Target, ribosomal RNA small subunit methyltransferase G from Rhodobacterales: MRGVSRETSERLAAYQALVKKWNPRINLIARSTLDQIYDRHIRDSAQLVDMVGLNSGAWADIGSGGGFPGLVAAILRANQPISFSLIESDQRKATFLRACARELALPNVQVHAARIEALKPAAADIVSARALAPLPDLMSYVHRHMKPDGAAWLLKGESWQSEVQDAKVDWRFDFDAHPSQTHDGAAILRITNLSHV

Starting nanobody: QVQLVESGGGLVQAGGSLRLSCAASGSIEDFLAVGWYRQAPGKQRELVAAIDFLGILDYADSVKGRFTISRDNAKNTVYLQMNSLKPGDTAVYYCNLLGFSPTPDYHYWGQGTQVTVSS

Co-folded model of the target and the binder:
Amino acid sequence: MRGVSRETSERLAAYQALVKKWNPRINLIARSTLDQIYDRHIRDSAQLVDMVGLNSGAWADIGSGGGFPGLVAAILRANQPISFSLIESDQRKATFLRACARELALPNVQVHAARIEALKPAAADIVSARALAPLPDLMSYVHRHMKPDGAAWLLKGESWQSEVQDAKVDWRFDFDAHPSQTHDGAAILRITNLSHV
Amino acid sequence: QVQLVESGGGLVQAGGSLRLSCAASGSIEDFLAVGWYRQAPGKQRELVAAIDFLGILDYADSVKGRFTISRDNAKNTVYLQMNSLKPGDTAVYYCNLLGFSPTPDYHYWGQGTQVTVSS
């Protein structure tokens, strides 16, 4: 991550150390990627964060898991007036995310240990997710938590094109697809103007 | 199967103090976290305080500076020192372990102890 402050670099290093300590207990990331957290997970999230044009407001990360991309976003945007809501139903992963927010001194991060569909709508300017569900299933979660004029930023794998077509059966939306720089065939999708058909 | 037994609850006037204890039937130091939750009538159960396996402390904003969680691993006991109590602290307080089995949500619960703060 070039061009980041010393404080941001130290937060990213501390975050990686916490992932390494917790991962054997609660499986935050694939064990095979544990020695490559920066390249496989942080860089993957950071490319999304770099594209998001939010300077102030609310950002909700649904199915946050190990904090990819939501906690990475909070670290990179720590000096901006953005409130972050990390939504994770697994109580063990939510406990990990809270530990990160405290240890990294991120007072604008709130962790919600709740099912996405059960939590009060976040009314967020930005909704983010990685590897949570296929796009048709994900759209109801996105619609619940995103403002009508907000945007969703979604890290999708190689099947993203067919998932977009499948989502159009029940959903109306605009989208932009940005090729992933960390995984061939994957894309970062920006979703706007989302409504149920 | 770890059993948790709370004690130390009761009736106290506003501004007073109570110390809650939770005795576990087995070792608590291998759990991901140990802690206290509370539930007031008509409200959802909420986190009050926790200590994770790395020793990192977590407190609800409403109790910071007034409550202190601690543990004694040799006695398999978790404590909650509650100072400057307010009527809004009235609730059933539950001892909690965050563990490894998904039953339910990886939490192990005690039976609860009532704390009532009178004005």
């Amino acid at each position: 991550m070039r061009g980041v402050s010393r404080e941001t670099s130290e937060r990213l290093a501390a975050y990686q150390a916490l992932v390494k300590k917790w991962n054997p207990r609660i499986n935050l990331i694939a064990r095979s990627t544990l020695d490559q957290i920066y390249d496989r997970h942080i860089r993957d999230s950071a490319q999304l964060v770099d594209m998001v044009g939010l300077n102030s407001g609310a950002w909700a990360d649904i199915g946050s898991g190990g904090g990819f991309p939501g906690l990475v976003a909070a670290i990179l945007r720590a000096n901006q007036p953005i409130s972050f809501s990390l939504i994770e139903s697994d109580q063990r992963k939510a406990t990990f995310l809270r530990a990160c927010a405290r240890e990294l001194a991120l007072p604008n991060v709130q962790v919600h240990a709740a099912r996405i569909e059960a939590l009060k709508p976040a009314a967020a300017d930005i909704v983010s997710a990685r590897a949570l569900a296929p796009l048709p299933d994900l759209m109801s979660y996105v619609h619940r938590h995103m403002k009508p004029d907000g945007a969703a930023w979604l890290l999708k794998g190689e099947s993203w094109q067919s998932e977009v077509q499948d989502a159009k059966v029940d959903w109306r939306f605009d989208f932009d697809a940005h090729p992933s720089q960390t995984h061939d065939g994957a894309a970062i999708l920006r979703i706007t103007n989302l409504s149920h058909v | 199967q770890v059993q948790l037994v709370e004690s130390g609850g009761g009736l106290v006037q506003a501004g007073g103090s109570l110390r809650l204890s939770c005795a576990a039937s087995g070792s608590i130091e291998d759990f991901l976290a140990v802690g206290w939750y509370r539930q007031a009538p008509g409200k959802q159960r909420e986190l009050v305080a926790a200590i994770d396996f790395l020793g990192i402390l977590d407190y609800a904003d409403s109790v910071k500076g007034r409550f202190t969680i601690s543990r004694d691993n040799a006695k398999n006991t978790v404590y909650l020192q509650m100072n400057s109590l307010k009527p809004g602290d009235t609730a059933v307080y539950y001892c909690n372990l965050l563990g490894f089995s998904p039953t339910p949500d990886y939490h192990y619960w005690g039976q609860g102890t009532q704390v009532t703060v009178s004005s």

The site is a helical surface where the target's Trp22, Ile26, Thr95 and Ala99 offer nonpolar contact among charged and polar residues, including Arg25, Gln91, Arg92 and Arg102. Numbering is sequential along each chain, with no antibody scheme. All structures and binding effects here are model predictions, so experiments might show something different.

Each round changes the reference, meaning the best design so far. Swaps always name nanobody residues.

## Round 1: L32Q + A33L

In CDR1, Leu32 rests against the target's Arg25, Ile26 and Arg92, while Ala33 grazes its Thr95. The pair is predicted to be very damaging, leaving no reliable binding pose. Glutamine may spoil a nonpolar contact, or the larger leucine may crowd its surroundings.

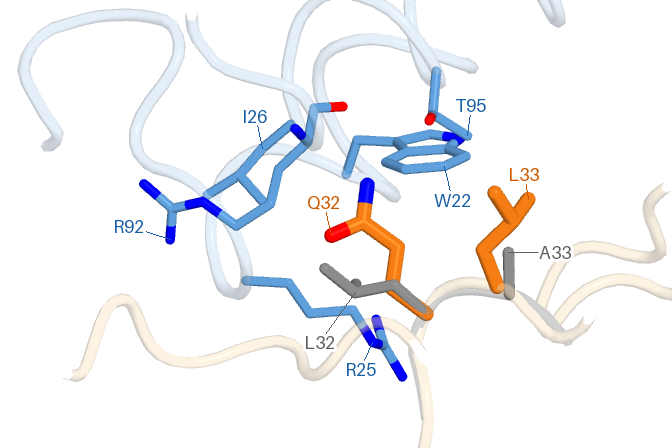
L32Q + A33L overlaid on the earlier pose near target Trp22, Arg25, Ile26, Arg92 and Thr95, with old side chains gray, new ones orange and target residues blue. Throughout, dashed lines are the polar contacts of just the one model drawn; the text counts only contacts that most of the models share.

## Round 2: D52I + D58L

In CDR2, Asp52 lies against the target's Trp22, and Asp58 forms a salt bridge with its Arg102. These swaps are predicted to strengthen binding and enter the reference.

Ile52 reaches target Trp22, Thr95 and Ala99, a patch that plausibly prefers hydrocarbon to a charge. Leu58 gives up the bridge but leans on Arg98 and Arg102. Elsewhere, nanobody Asp30 gains a salt bridge to target Arg25, and nanobody Leu32 shifts from Arg25 and Ile26 toward Thr95.

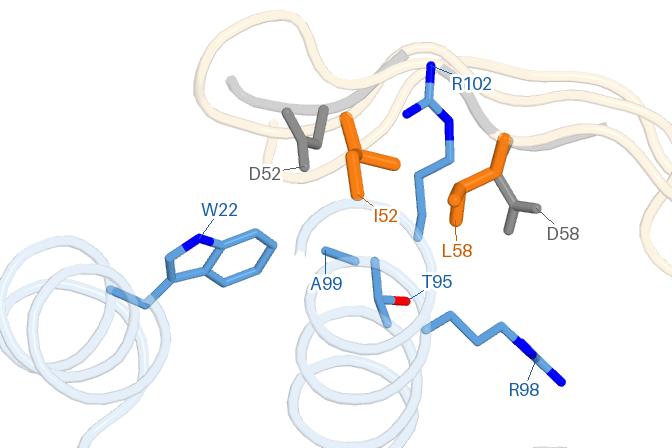
D52I + D58L beside target Trp22, Thr95, Arg98, Ala99 and Arg102.

## Round 3: D30Y + F53V

Asp30 in CDR1 pairs with the target's Arg25, and Phe53 in CDR2 covers both that arginine and Trp22. Predicted binding weakens sharply, with no dependable pose. Removing a charge partner and an aromatic face together may leave Arg25 poorly held.

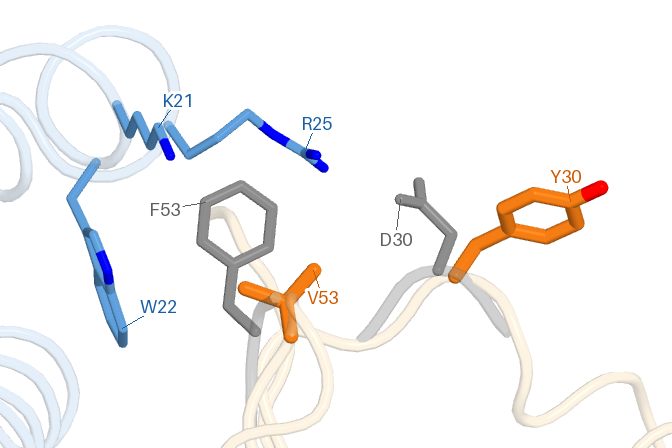
D30Y + F53V overlaid on the earlier pose near target Lys21, Trp22 and Arg25.

## Round 4: L32K + L98P

Leu32 now touches target Trp22, Arg92 and Thr95, while Leu98 in CDR3 meets Gln91 and Thr95. The combination is predicted to be damaging. The nanobody docks differently, with Lys32 at target Glu103 and Pro98 at target Arg102. Lysine probably sits badly near Arg92, and proline may distort the loop.

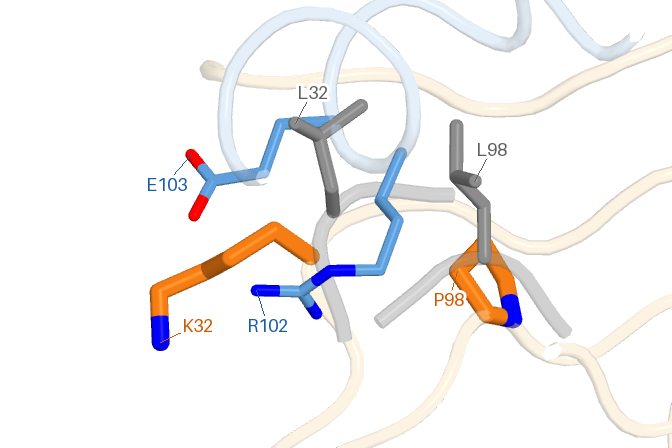
L32K + L98P near target Arg102 and Glu103, with the earlier nanobody overlaid on the new pose.

## Round 5: I56L + F100W

Ile56 in CDR2 contacts target Ala99 and Glu103. Phe100 in CDR3 touches target Arg25 and Ile26, and its backbone hydrogen-bonds to Arg92. Though conservative, the swaps are predicted to weaken binding greatly, and no credible pose emerges. Different branching or a larger ring could upset a close fit.

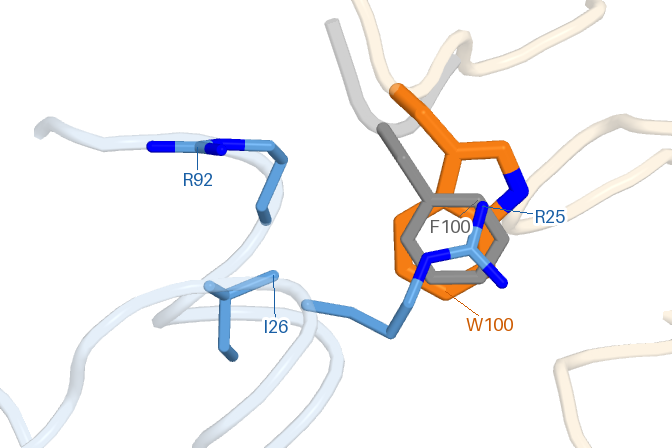
F100W beside target Arg25, Ile26 and Arg92.

## Round 6: L32H + L98Y

Both leucines meet the target's Thr95, with Leu32 also at Trp22 and Arg92, and Leu98 at Gln91. Replacing them is predicted to be severely damaging. The pose becomes uncertain, perhaps because rigid, more polar rings cannot fill the space as leucines do.

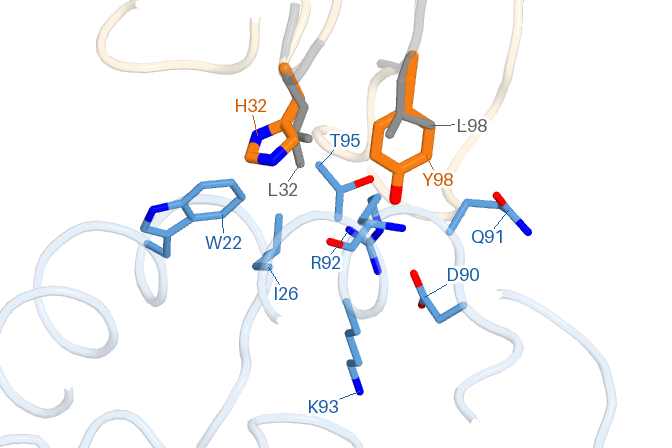
L32H + L98Y overlaid on the earlier pose near target Trp22, Ile26, Gln91, Arg92 and Thr95.

## Round 7: L58D + Y106G

Leu58 lies along target Arg98 and Arg102, and Tyr106 in CDR3 rests on target Arg92. This pair is predicted to be advantageous, and both swaps carry forward.

The restored Asp58 bridges to both arginines, while Gly106 makes no lasting contact. Nanobody Leu57 loses its backbone bond to Arg102, and Phe100 leaves Ile26. Charge pairing is a plausible source of the gain, though glycine may contribute. In hindsight, Ile52 looks the likelier helper in round 2.

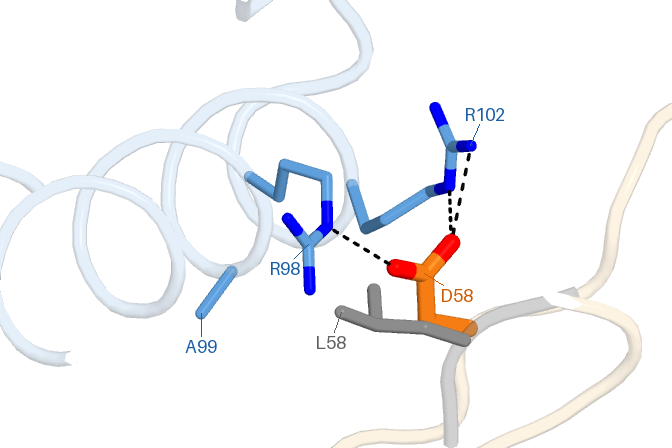
L58D beside target Arg98, Ala99 and Arg102.

## Round 8: D30V + I56L

Asp30 bridges to the target's Arg25, while Ile56 sits against its Ala99 and Glu103. Binding is predicted to weaken drastically, without a trustworthy pose. Valine cannot pair with arginine, but I56L has now appeared in two large losses, so either swap could be responsible.

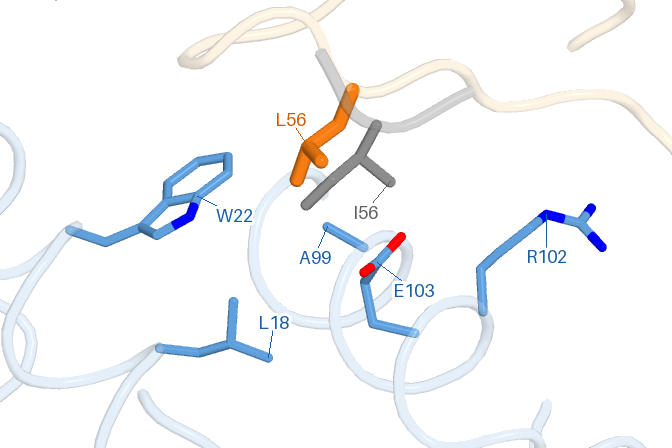
I56L beside target Leu18, Trp22, Ala99, Arg102 and Glu103.

## Round 9: Y59W + L98Y

Tyr59 in CDR2 only brushes target Arg102, whereas Leu98 sits against target Gln91 and Thr95. The larger rings are predicted to be highly damaging, and the pose is unresolved. Together with round 6, this suggests tyrosine fits poorly at position 98, although it is never tested alone.

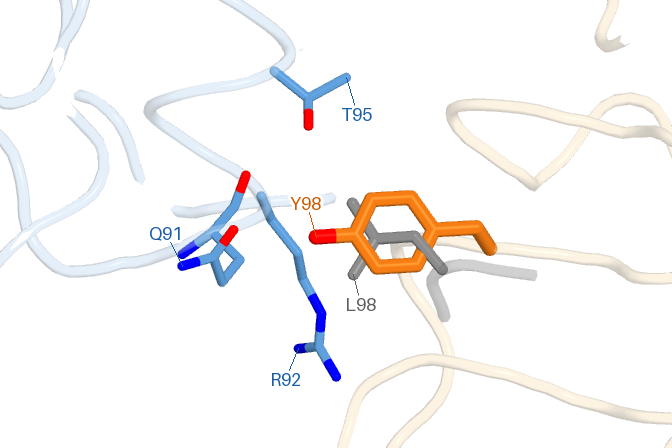
L98Y beside target Gln91, Arg92 and Thr95.

## Round 10: L54Y + F100Q

Leu54 in CDR2 touches target Lys21, and Phe100 lies on target Arg25 with its backbone bonded to Arg92. Together the swaps are predicted to weaken binding substantially.

Tyr54 still meets Lys21, and Gln100 keeps the old contacts while adding a hydrogen bond to Arg25. However, nanobody Asp30 loses its bridge to that arginine, and Leu32 leaves Thr95. The new bond may not repay those losses.

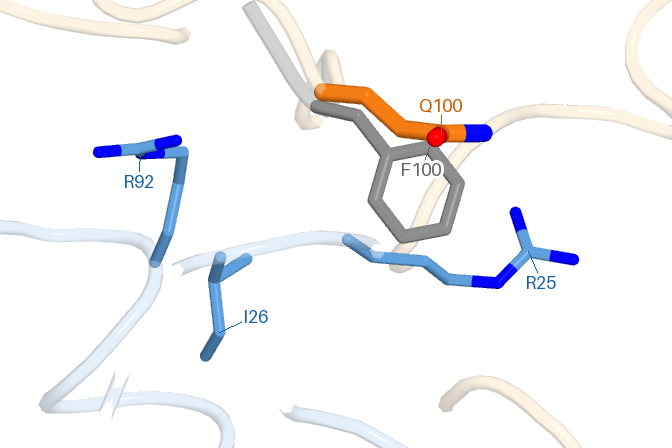
F100Q beside target Arg25, Ile26 and Arg92.

## Round 11: D30E + F53A

Asp30 and Phe53 both engage the target's Arg25, and Phe53 also covers its Trp22. The prediction is again heavily damaging, with no convincing pose. Glutamate preserves the charge, which casts suspicion on the missing ring, though its extra length could also matter.

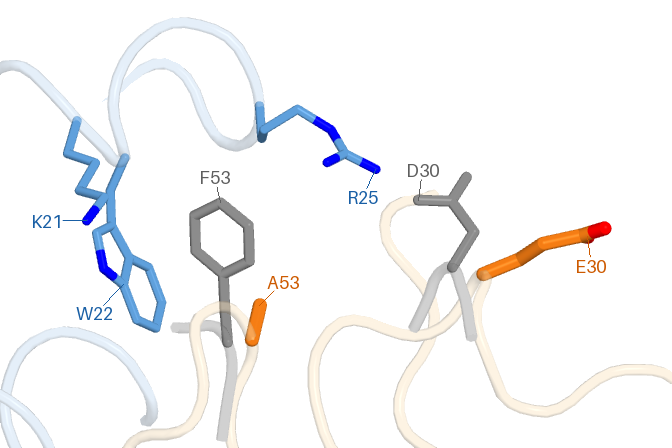
D30E + F53A overlaid on the earlier pose near target Lys21, Trp22 and Arg25.

## Round 12: L54I + D58P

Leu54 contacts target Lys21, while Asp58 pairs with target Arg98 and Arg102. These swaps are predicted to weaken binding by a wide margin.

Ile54 adds contact with Trp22, and Pro58 meets Arg102 and Glu103, bonding to the arginine through its backbone. But the salt bridges from nanobody positions 58 and 30 vanish, and Ile52 leaves Thr95 and Ala99. Proline may reshape CDR2 as well as remove its charge partner for the arginines.

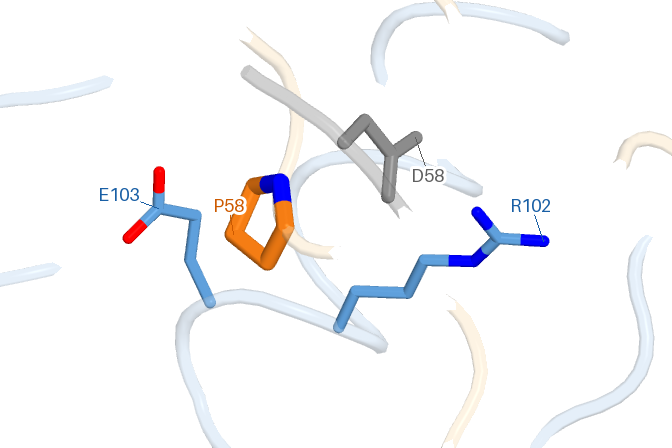
D58P near target Arg102 and Glu103, with the earlier nanobody overlaid on the new pose.

## Round 13: A33S + P102D

Ala33 skims the target's Thr95, and Pro102 in CDR3 skims its Arg92. The pair is predicted to be tolerated, with little change, and the reference stays. Both new residues remain marginal contacts. Asp102 forms no salt bridge, so a nearby opposite charge is apparently not enough.

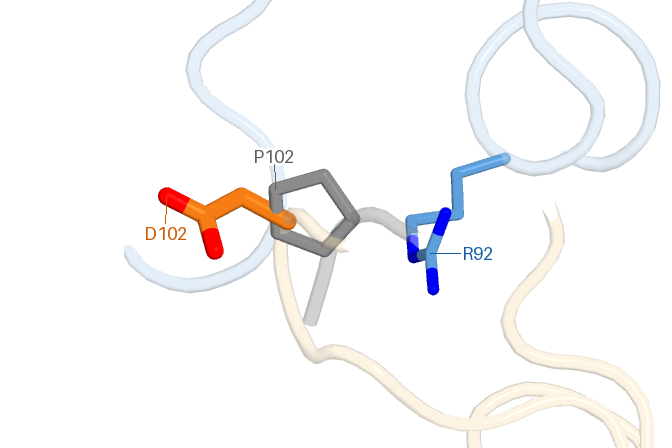
P102D beside target Arg92.

## Round 14: L54F + G99L

Leu54 rests on target Lys21, and Gly99 in CDR3 hardly reaches target Arg92. The added bulk is predicted to be very damaging. Phe54 gains contact with Trp22, Leu99 stays peripheral, and nanobody His107 loses its hydrogen bond to target Gln91. These small changes do not explain so large a drop.

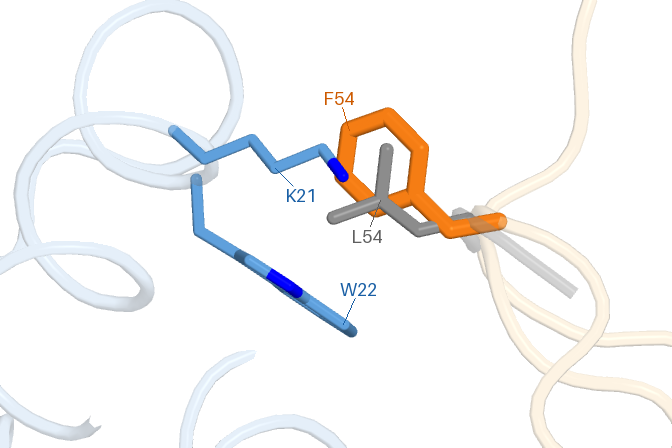
L54F beside target Lys21 and Trp22.

## Round 15: L54Q + L57G

In CDR2, Leu54 meets target Lys21, while Leu57 has only glancing contact with target Arg102. Predicted binding is much weaker, and no pose is well supported. Stripping out two leucines may cost nonpolar contact and loosen the loop.

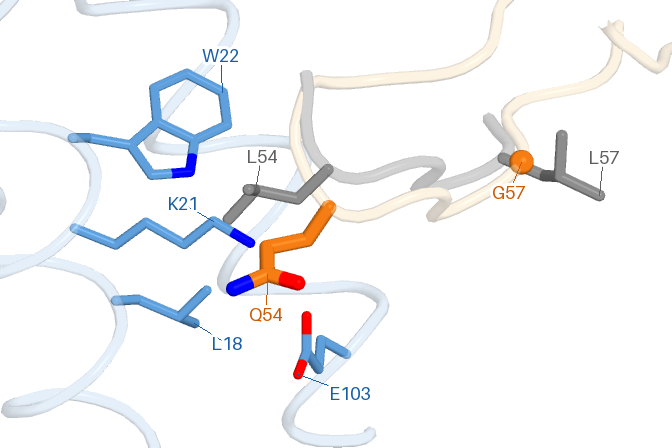
L54Q + L57G near target Leu18, Lys21, Trp22 and Glu103.

## Round 16: F31Y + H107G

Phe31 in CDR1 has no stable target contact, while His107 in CDR3 touches and hydrogen-bonds to target Gln91. The swaps are predicted to strengthen binding and join the reference.

Neither new residue holds the target steadily. Instead, framework Tyr37 bonds to target Gln91, framework Leu47 meets target Arg98, and nanobody Leu98 trades Thr95 for Arg92. Removing histidine may let the framework settle closer, though Tyr31 could also play a part.

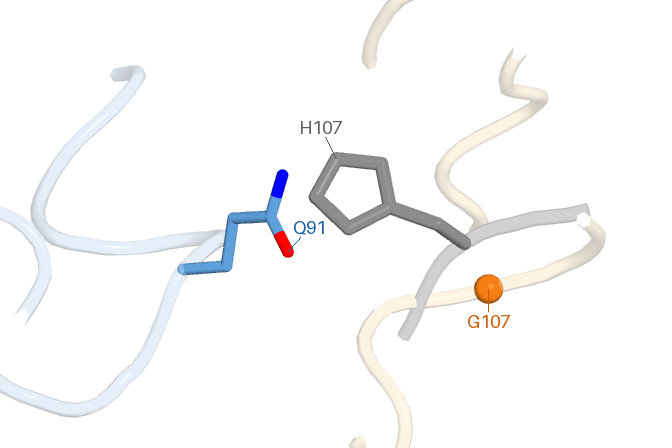
H107G beside target Gln91.

## What this target wants

The best design carries F31Y + D52I + Y106G + H107G. It is predicted to bind far more strongly than the start, with a confidently modelled interface.

Its sequence: QVQLVESGGGLVQAGGSLRLSCAASGSIEDYLAVGWYRQAPGKQRELVAAIIFLGILDYADSVKGRFTISRDNAKNTVYLQMNSLKPGDTAVYYCNLLGFSPTPDGGYWGQGTQVTVSS

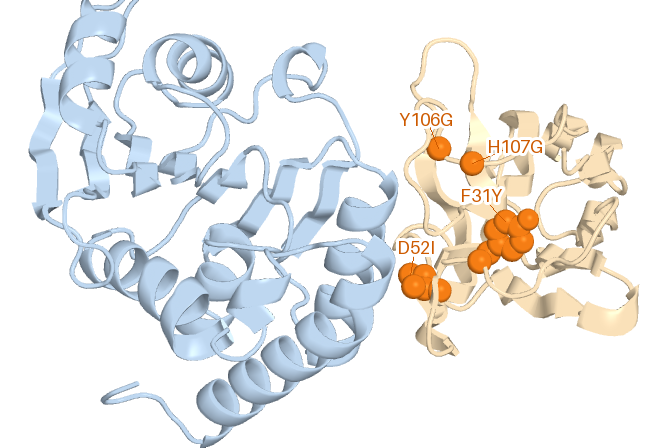
The whole complex, with the target pale blue, the nanobody pale orange and side chains that differ from the start as orange spheres.

The predictions favor a nonpolar core on the nanobody. Leu32 and Ile52 cover target Trp22 and Thr95, Phe53 spans Trp22 and Arg25, Leu54 meets Lys21, and Ile56 lies on Ala99 and Glu103. In CDR3, Leu98 meets target Gln91 and Arg92, while Phe100 rests on Arg25.

Around that core, they favor aspartates at nanobody position 30, facing target Arg25, and position 58, facing Arg98 and Arg102. Glycines suit positions 106 and 107, with framework Tyr37 supplying the hydrogen bond to target Gln91.

They disfavor polar residues at nanobody position 32, small ones at 53, tyrosine or proline at 98, and proline at 58. Even similar replacements at 30, 54, 56 and 100 accompany large predicted losses. Because every swap comes with a partner, these preferences remain inferences from pairs.